The target is a response regulator receiver domain-containing protein from Chromatiaceae.

Target sequence: MIVEDSNEDYALTLWALQRAGFSRPVRRATGVAEALALLAPDHPDAVAGSLSFAVLLLDLNLPDGTGLDLLAALRAECDGVLPLPTVILTSSNNPREIDGLYRLGVAGYIIKPLERNRFADQIRAFVDYWFDAVTLPPLVGGGGPV

Starting minibinder sequence: SEDDAVRRVIRRYLPNVAESDVNRAIELVQEAKGDPDAEEFLEPLVRVLAEGILSQSQFEALMAELRAFINQ

Folding the sequences together gives this model.
């Protein structure tokens, strides 16, 4: 799942995923409420087995809250831990915020670069790590495409 | 101006898209005249803007008109 409200930033992420050869389905949420709804175990498509998620790619800047609000809600439902690998993708370069997010158990923190080709390299590394190099845990919230 | 012409084309297909997204697409059309990477990014951006609005044939028609500005 990609949580991103900017159409340009979402298009850039999709563009970079395509350049990396990533062909799995992607689901977008544009805010905290939509992301929580899609991740809910009782979501109709999750119950039907057609909606599940392996990795969360999360922007901190959202219209109805912050990415931190989403993380807090997910941890509250999962005994204080994040239910799936969560990678932050944001323009923020605040070291205290980065440290705080790693302490919350995020799996990575990617700062959005200014240059499209550098972003494509970062997304290729993300794809290679999560979808080639590592073994993902059993699916959560019905499991899912990313 | 050419930017006004590009804006009119985009608005004909996507009348309700945010002005900031339209302006970004116009910038990419102008950048694409000298930068193949900007042209490569134009289609993904327009596809995101057209999602749930345009049919595939309408999307292809819009892209053809935008590429015509790039190639003149």
């Amino acid at each position: 799942m990609i949580v991103e409200d900017s159409n340009e930033d979402y298009a850039l992420t999709l563009w970079a995923l395509q350049r990396a050869g990533f062909s799995r389905p992607v689901r977008r949420a544009t805010g905290v409420a939509e992301a929580l709804a899609l991740l809910a175990p009782d979501h109709p498509d999750a119950v039907a087995g057609s909606l599940s998620f392996a990795v969360l790619l999360l922007d901190l800047n959202l219209p109805d809250g912050t990415g931190l609000d989403l993380l807090a809600a997910l941890r509250a439902e999962c005994d204080g831990v994040l239910p799936l690998p969560t990678v932050i993708l944001t323009s923020s370069n605040n070291p205290r915020e980065i440290d705080g997010l790693y302490r919350l158990g995020v799996a990575g923190y990617i700062i959005k670069p200014l240059e499209r080709n550098r972003f494509a390299d970062q997304i290729r590394a993300f794809v290679d790590y999560w979808f080639d190099a590592v073994t993902l845990p059993p699916l959560v919230g019905g499991g899912g495409p990313v | 101006s050419e930017d006004d012409a590009v804006r009119r084309v985009i608005r004909r297909y996507l009348p309700n898209v945010a002005e900031s997204d339209v302006n970004r697409a116009i910038e990419l059309v102008q950048e694409a005249k000298g930068d193949p990477d900007a042209e490569e990014f134009l289609e993904p951006l327009v596809r995101v803007l057209a999602e749930g609005i345009l049919s595939q044939s309408q999307f292809e028609a819009l892209m053809a008109e935008l590429r015509a500005f790039i190639n003149q």

All structures and effects on binding here are computed rather than measured, with each outcome reflecting how a structure prediction model rates the interface.

## Step 1: position 48

Replacing V with E at position 48 is computed to be highly unfavorable against the starting design, which serves as the reference until a variant outperforms it. V48, on binder helix 3, rests against target residues N7, Y10 and A11. With glutamate, the model finds no reliable bound arrangement. A likely reason is that a longer, charged side chain fits poorly where a compact, nonpolar one sits.

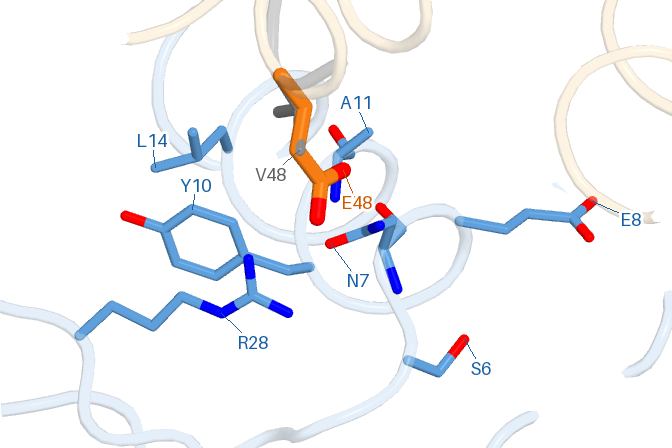
V (gray) to E (orange) at position 48, overlaid on the reference pose, with target residues including N7, Y10 and A11 in blue. Throughout, dashed lines are the polar contacts of just the one model drawn; the text goes by what most predictions agree on, which may be fewer bonds.

## Step 2: position 37

D to S at position 37, on helix 3, leaves predicted binding about the same. The aspartate hydrogen-bonds to target N117, whereas serine only grazes target R116, and binder D35 loses its salt bridge to R116. Neither lost interaction appears essential. A tie does not displace the reference, so D37 stays.

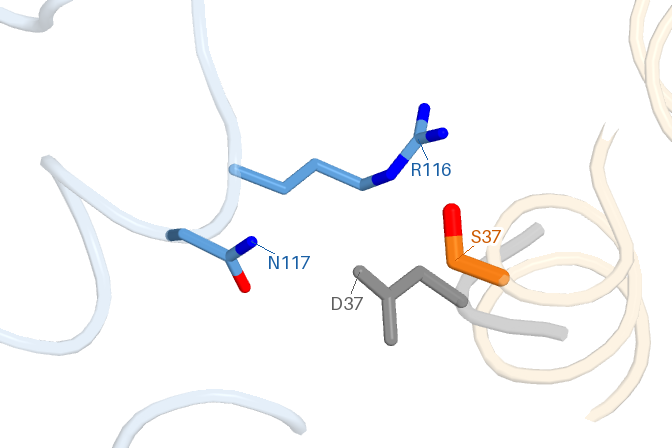
D to S at position 37, with target R116 and N117.

## Step 3: position 31

With E to W at position 31, the design underperforms badly in silico. E31, on helix 2, makes only glancing contact with target R116, and the tryptophan variant cannot be placed with confidence. So slight a contact does not explain the drop, though added bulk or the loss of negative charge near the arginine may contribute.

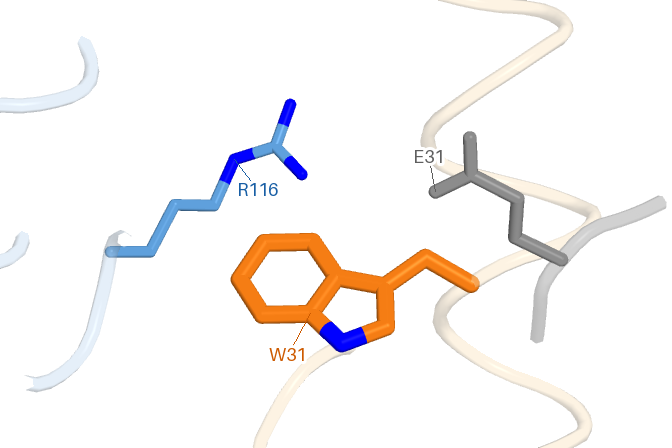
E to W at position 31, with target R116.

## Step 4: position 41

F to L at position 41 is computed to be neutral, and the reference keeps F41. From helix 3, the phenylalanine touches target E8, A11, L12, W15 and R116. Leucine retains only L12 and W15, which suggests that covering these hydrophobic residues is the main job of this position.

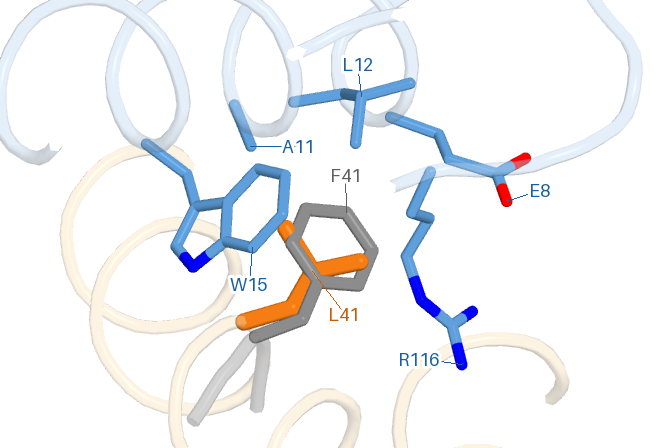
F to L at position 41, with target E8, A11, L12, W15 and R116.

## Step 5: position 41

The variant with F to S at position 41 is predicted to bind worse. The ring's broad contact gives way to an uncertain binding mode. Since leucine is tolerated, serine is probably too small and polar to cover target L12 and W15.

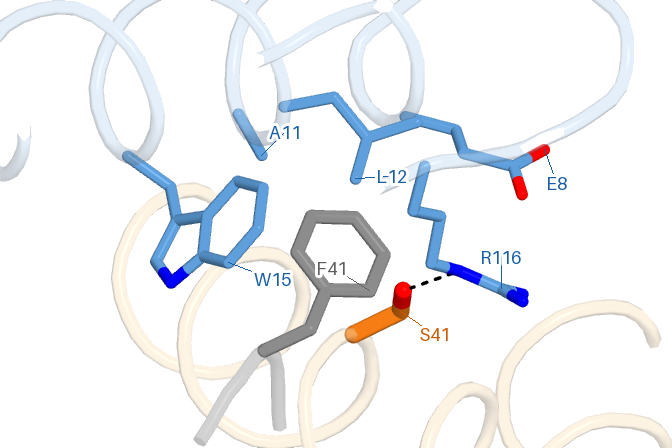
F to S at position 41, with target residues including L12 and W15.

## Step 6: position 24

R to K at position 24, on helix 2, comes out level by the score and is not kept. Both side chains lie against target E8 and form a salt bridge with it, so either positive residue seems to serve. Lysine also avoids the close approach to the like-charged target R116, and binder E40 gains a hydrogen bond to target W15, without a net benefit.

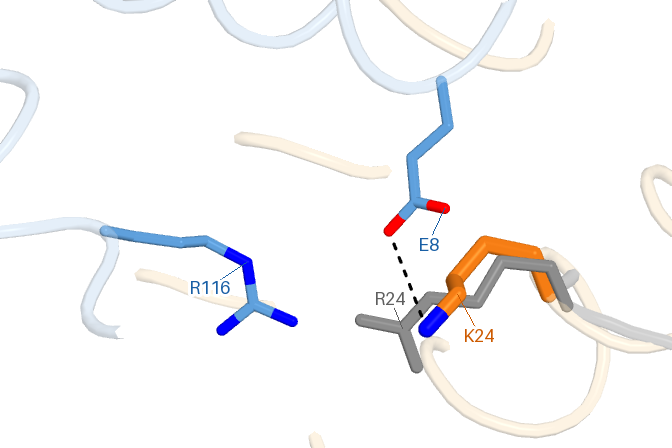
R to K at position 24, with target E8 and R116.

## Step 7: position 37

D to I at position 37 performs much like the reference in silico. The hydrogen bond to target N117 is exchanged for packing against target W15 and R116. Elsewhere, binder E40 gains a hydrogen bond to W15 and binder L45 reaches target E8, while binder D35 loses its salt bridge to R116. The gains and losses may offset each other, and D37 remains.

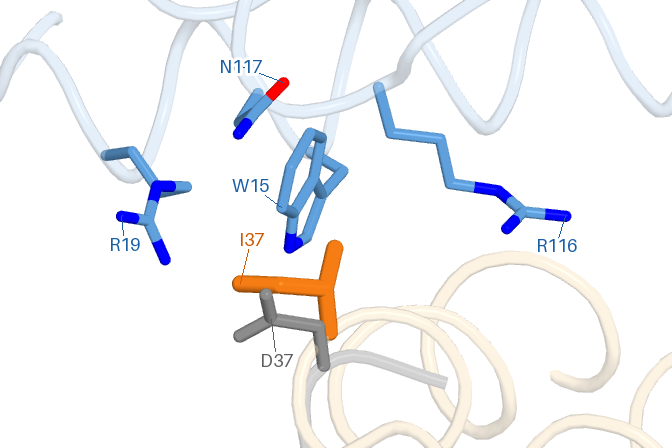
D to I at position 37, with target W15, R19, R116 and N117.

## Step 8: position 21

D to F at position 21 is far inferior by the score. D21, on helix 2, hydrogen-bonds to target N7, while the variant yields no trustworthy complex. A phenyl ring cannot reproduce that bond, and its bulk may also be hard to accommodate beside the polar asparagine.

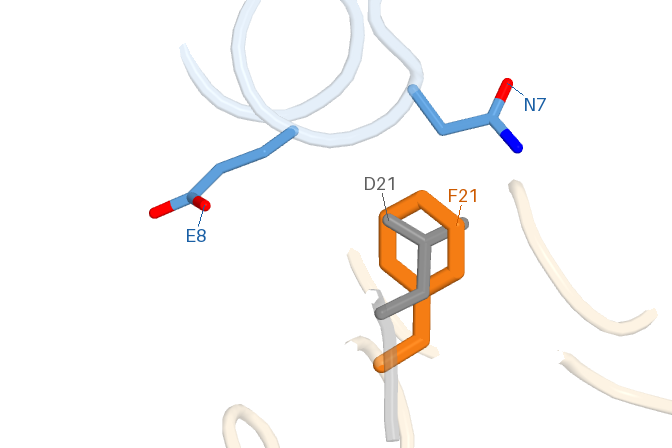
D to F at position 21, with target N7 and E8.

## Step 9: position 48

With V to L at position 48, the design is predicted to bind much worse. Valine's fit against target N7, Y10 and A11 gives way to an unreliable placement. Leucine is uncharged, so charge alone cannot account for both results here. Leucine and glutamate are each longer than valine and lack its branch next to the backbone, which points to a restriction on shape.

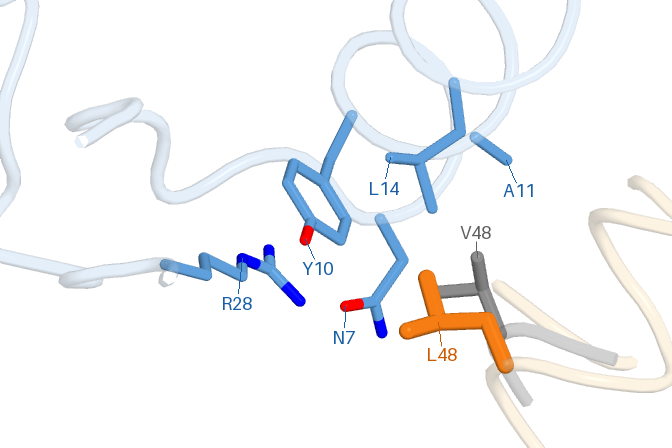
V to L at position 48, with target residues including N7, Y10 and A11.

## Step 10: position 41

F to W at position 41 is computed to be strongly unfavorable. The model no longer settles on a bound arrangement, plausibly because the larger indole does not fit where phenylalanine meets target A11, L12 and W15. Alongside leucine and serine, this suggests a need for a hydrophobic side chain within a limited size range.

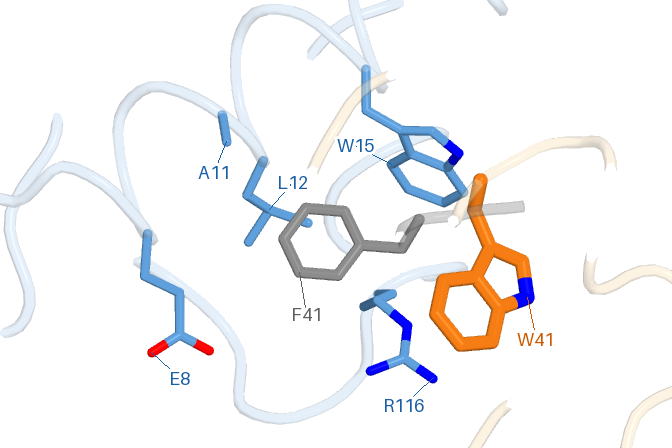
F to W at position 41, overlaid on the reference pose, with target residues including A11, L12 and W15.

## Step 11: position 5

A to L at position 5 makes no appreciable difference to predicted binding and is set aside. Neither residue, on helix 1, keeps a consistent contact with the target, so the extra hydrophobic surface presumably has no partner there.

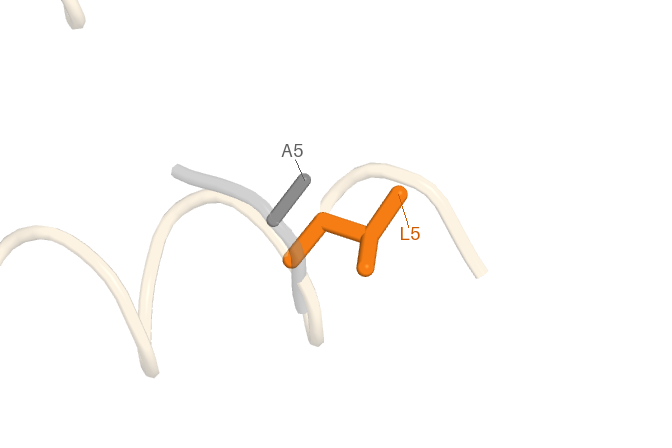
A to L at position 5, with no target residue near enough to draw.

## Step 12: position 45

L to F at position 45 outperforms the reference in silico. From helix 3, leucine touches only target A11, while phenylalanine keeps that contact and extends to target N7 and E8. Alanine's small side chain leaves room on a helix surface, and the flat ring probably covers that space more fully. Even polar neighbors offer carbon atoms for such packing. This variant becomes the reference.

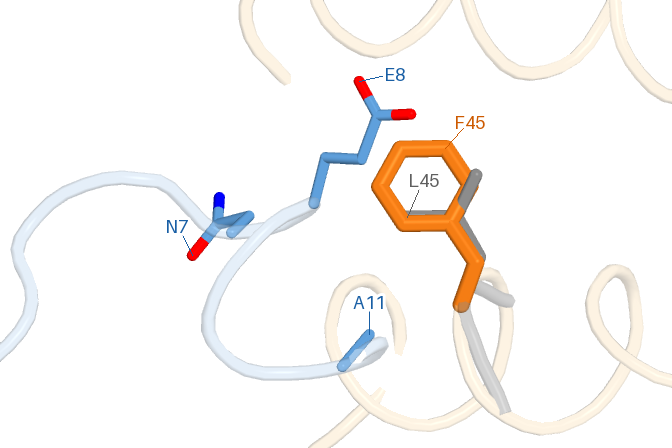
L to F at position 45, with target N7, E8 and A11.

## Step 13: position 44

P to M at position 44 is far superior by the score. The proline, on helix 3, contacts only target W15. Methionine reaches target A11, L14, W15 and Q18, and binder E40 gains a hydrogen bond to W15.

The long, flexible side chain likely fills a largely nonpolar stretch that proline cannot reach. Removing proline also restores a backbone hydrogen-bond donor, which may help the helix, although this step cannot separate the two effects. The reference now carries both M44 and F45.

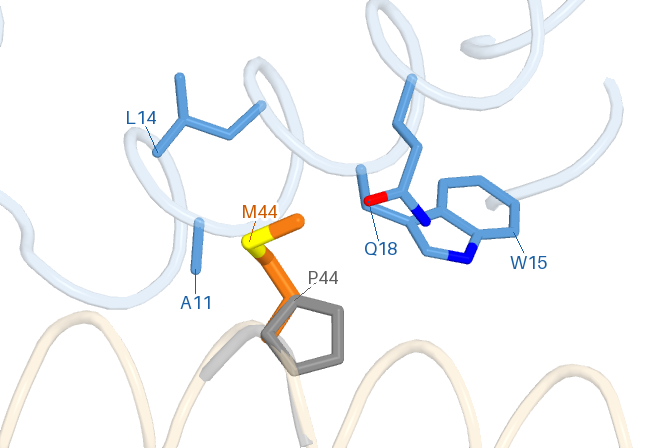
P to M at position 44, with target A11, L14, W15 and Q18.

## Step 14: position 37

D to K at position 37 is computed to be unfavorable. In the current reference, D37 forms a salt bridge with target R19. Lysine still lies against that arginine, but brings positive charge close to it. Repulsion is a reasonable explanation, since uncharged serine and isoleucine are tolerated, albeit in the starting design, where D37 has a different partner.

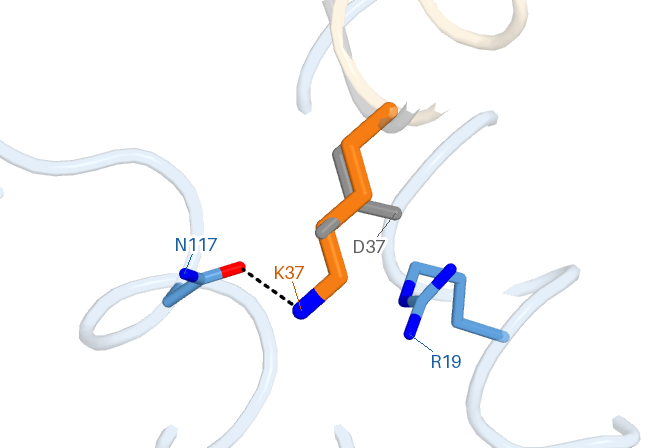
D to K at position 37, with target R19 and N117.

## Step 15: position 48

V to L at position 48, now in the presence of binder M44 and F45, underperforms by a wide margin in silico. Valine still sits against target N7, Y10 and A11, and leucine again leaves the binder's placement uncertain. Better packing nearby does not appear to relax the restriction on shape.

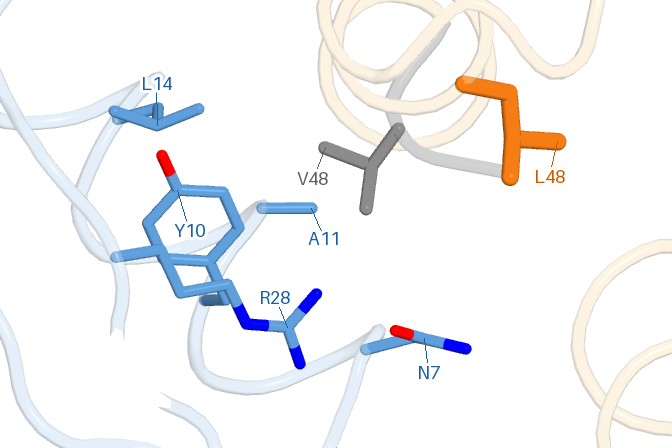
V to L at position 48, overlaid on the reference pose, with target residues including N7, Y10 and A11.

## Step 16: position 34

Predicted binding is essentially unchanged by G to T at position 34. This loop position makes no lasting contact with the target before or after the replacement. The loop seems able to accept a less flexible residue, but the reference retains glycine.

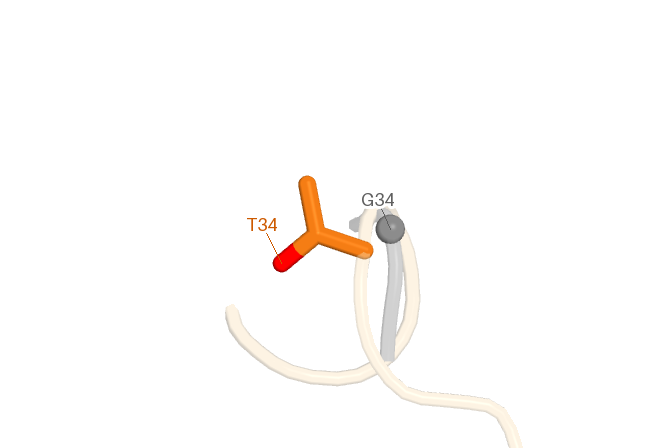
G to T at position 34, with no target residue near enough to draw.

## Step 17: position 28

L to W at position 28, on helix 2, roughly ties with the reference by the score. Leucine only brushes target R116, whereas tryptophan rests against it and hydrogen-bonds to target E8. Meanwhile, R116 loses its salt bridge with binder E31, its packing with binder F41 and its like-charge proximity to binder R24. The replacement seems to trade some interactions for others, and it is not carried forward.

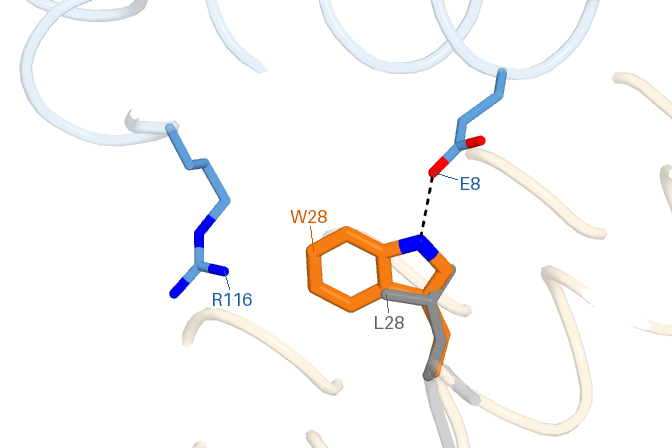
L to W at position 28, with target E8 and R116.

## Step 18: position 41

F to L at position 41, made in the current reference, is computed to be about neutral. Leucine keeps target L12 and W15 but gives up target A11 and R116, while binder E40 loses its hydrogen bond and packing with W15. As in step 4, the retained hydrophobic contacts appear sufficient. F41 stays.

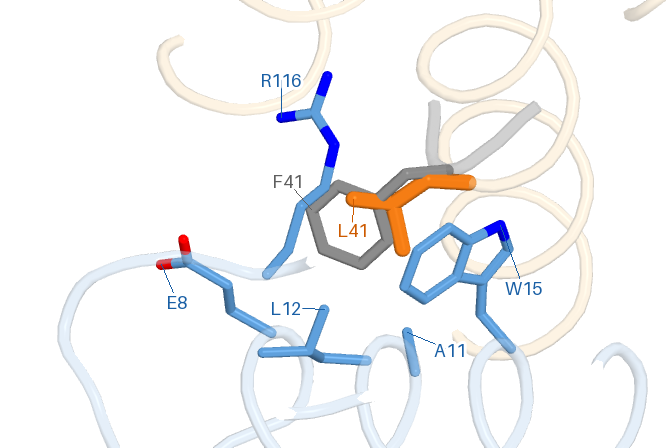
F to L at position 41, with target residues including A11, L12, W15 and R116.

## What the predictions favor

The best design overall combines L to F at position 45 with P to M at position 44. It is predicted to bind far better than the starting design, and its interface is modelled with confidence.

Final sequence: SEDDAVRRVIRRYLPNVAESDVNRAIELVQEAKGDPDAEEFLEMFVRVLAEGILSQSQFEALMAELRAFINQ

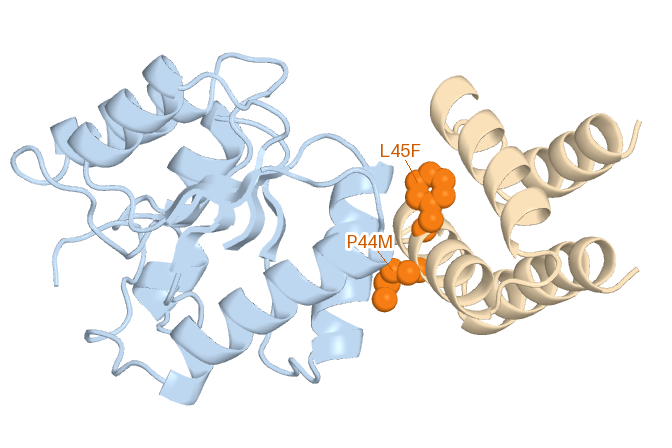
The whole final complex, with the target in pale blue, the binder in pale orange, and binder M44 and F45 as orange spheres.

The predictions favor a binder whose helix 3 lays a well-fitted hydrophobic face along the target's helical surface from N7 to Q18. The gains come from extending existing contacts: methionine at binder position 44 spans target A11, L14, W15 and Q18, and phenylalanine at position 45 covers target N7, E8 and A11. Position 41 does well with phenylalanine or leucine against target L12 and W15, while position 48 favors compact valine. Binder L49 also touches target N7, though no step tests it.

Around this core, the predictions favor complementary polar residues: aspartate at binder position 21 for target N7, arginine or lysine at 24 for target E8, and glutamate at 31 near target R116. Binder D37 and E40 pair with target R19, although E40 is untested and position 37 accepts uncharged residues in the starting design.

The computed results argue against glutamate or leucine at binder position 48, serine or tryptophan at 41, phenylalanine at 21, tryptophan at 31 and lysine at 37. Replacements away from the interface, at positions 5 and 34, bring no predicted gain, and neither do those that rearrange contacts around target R116.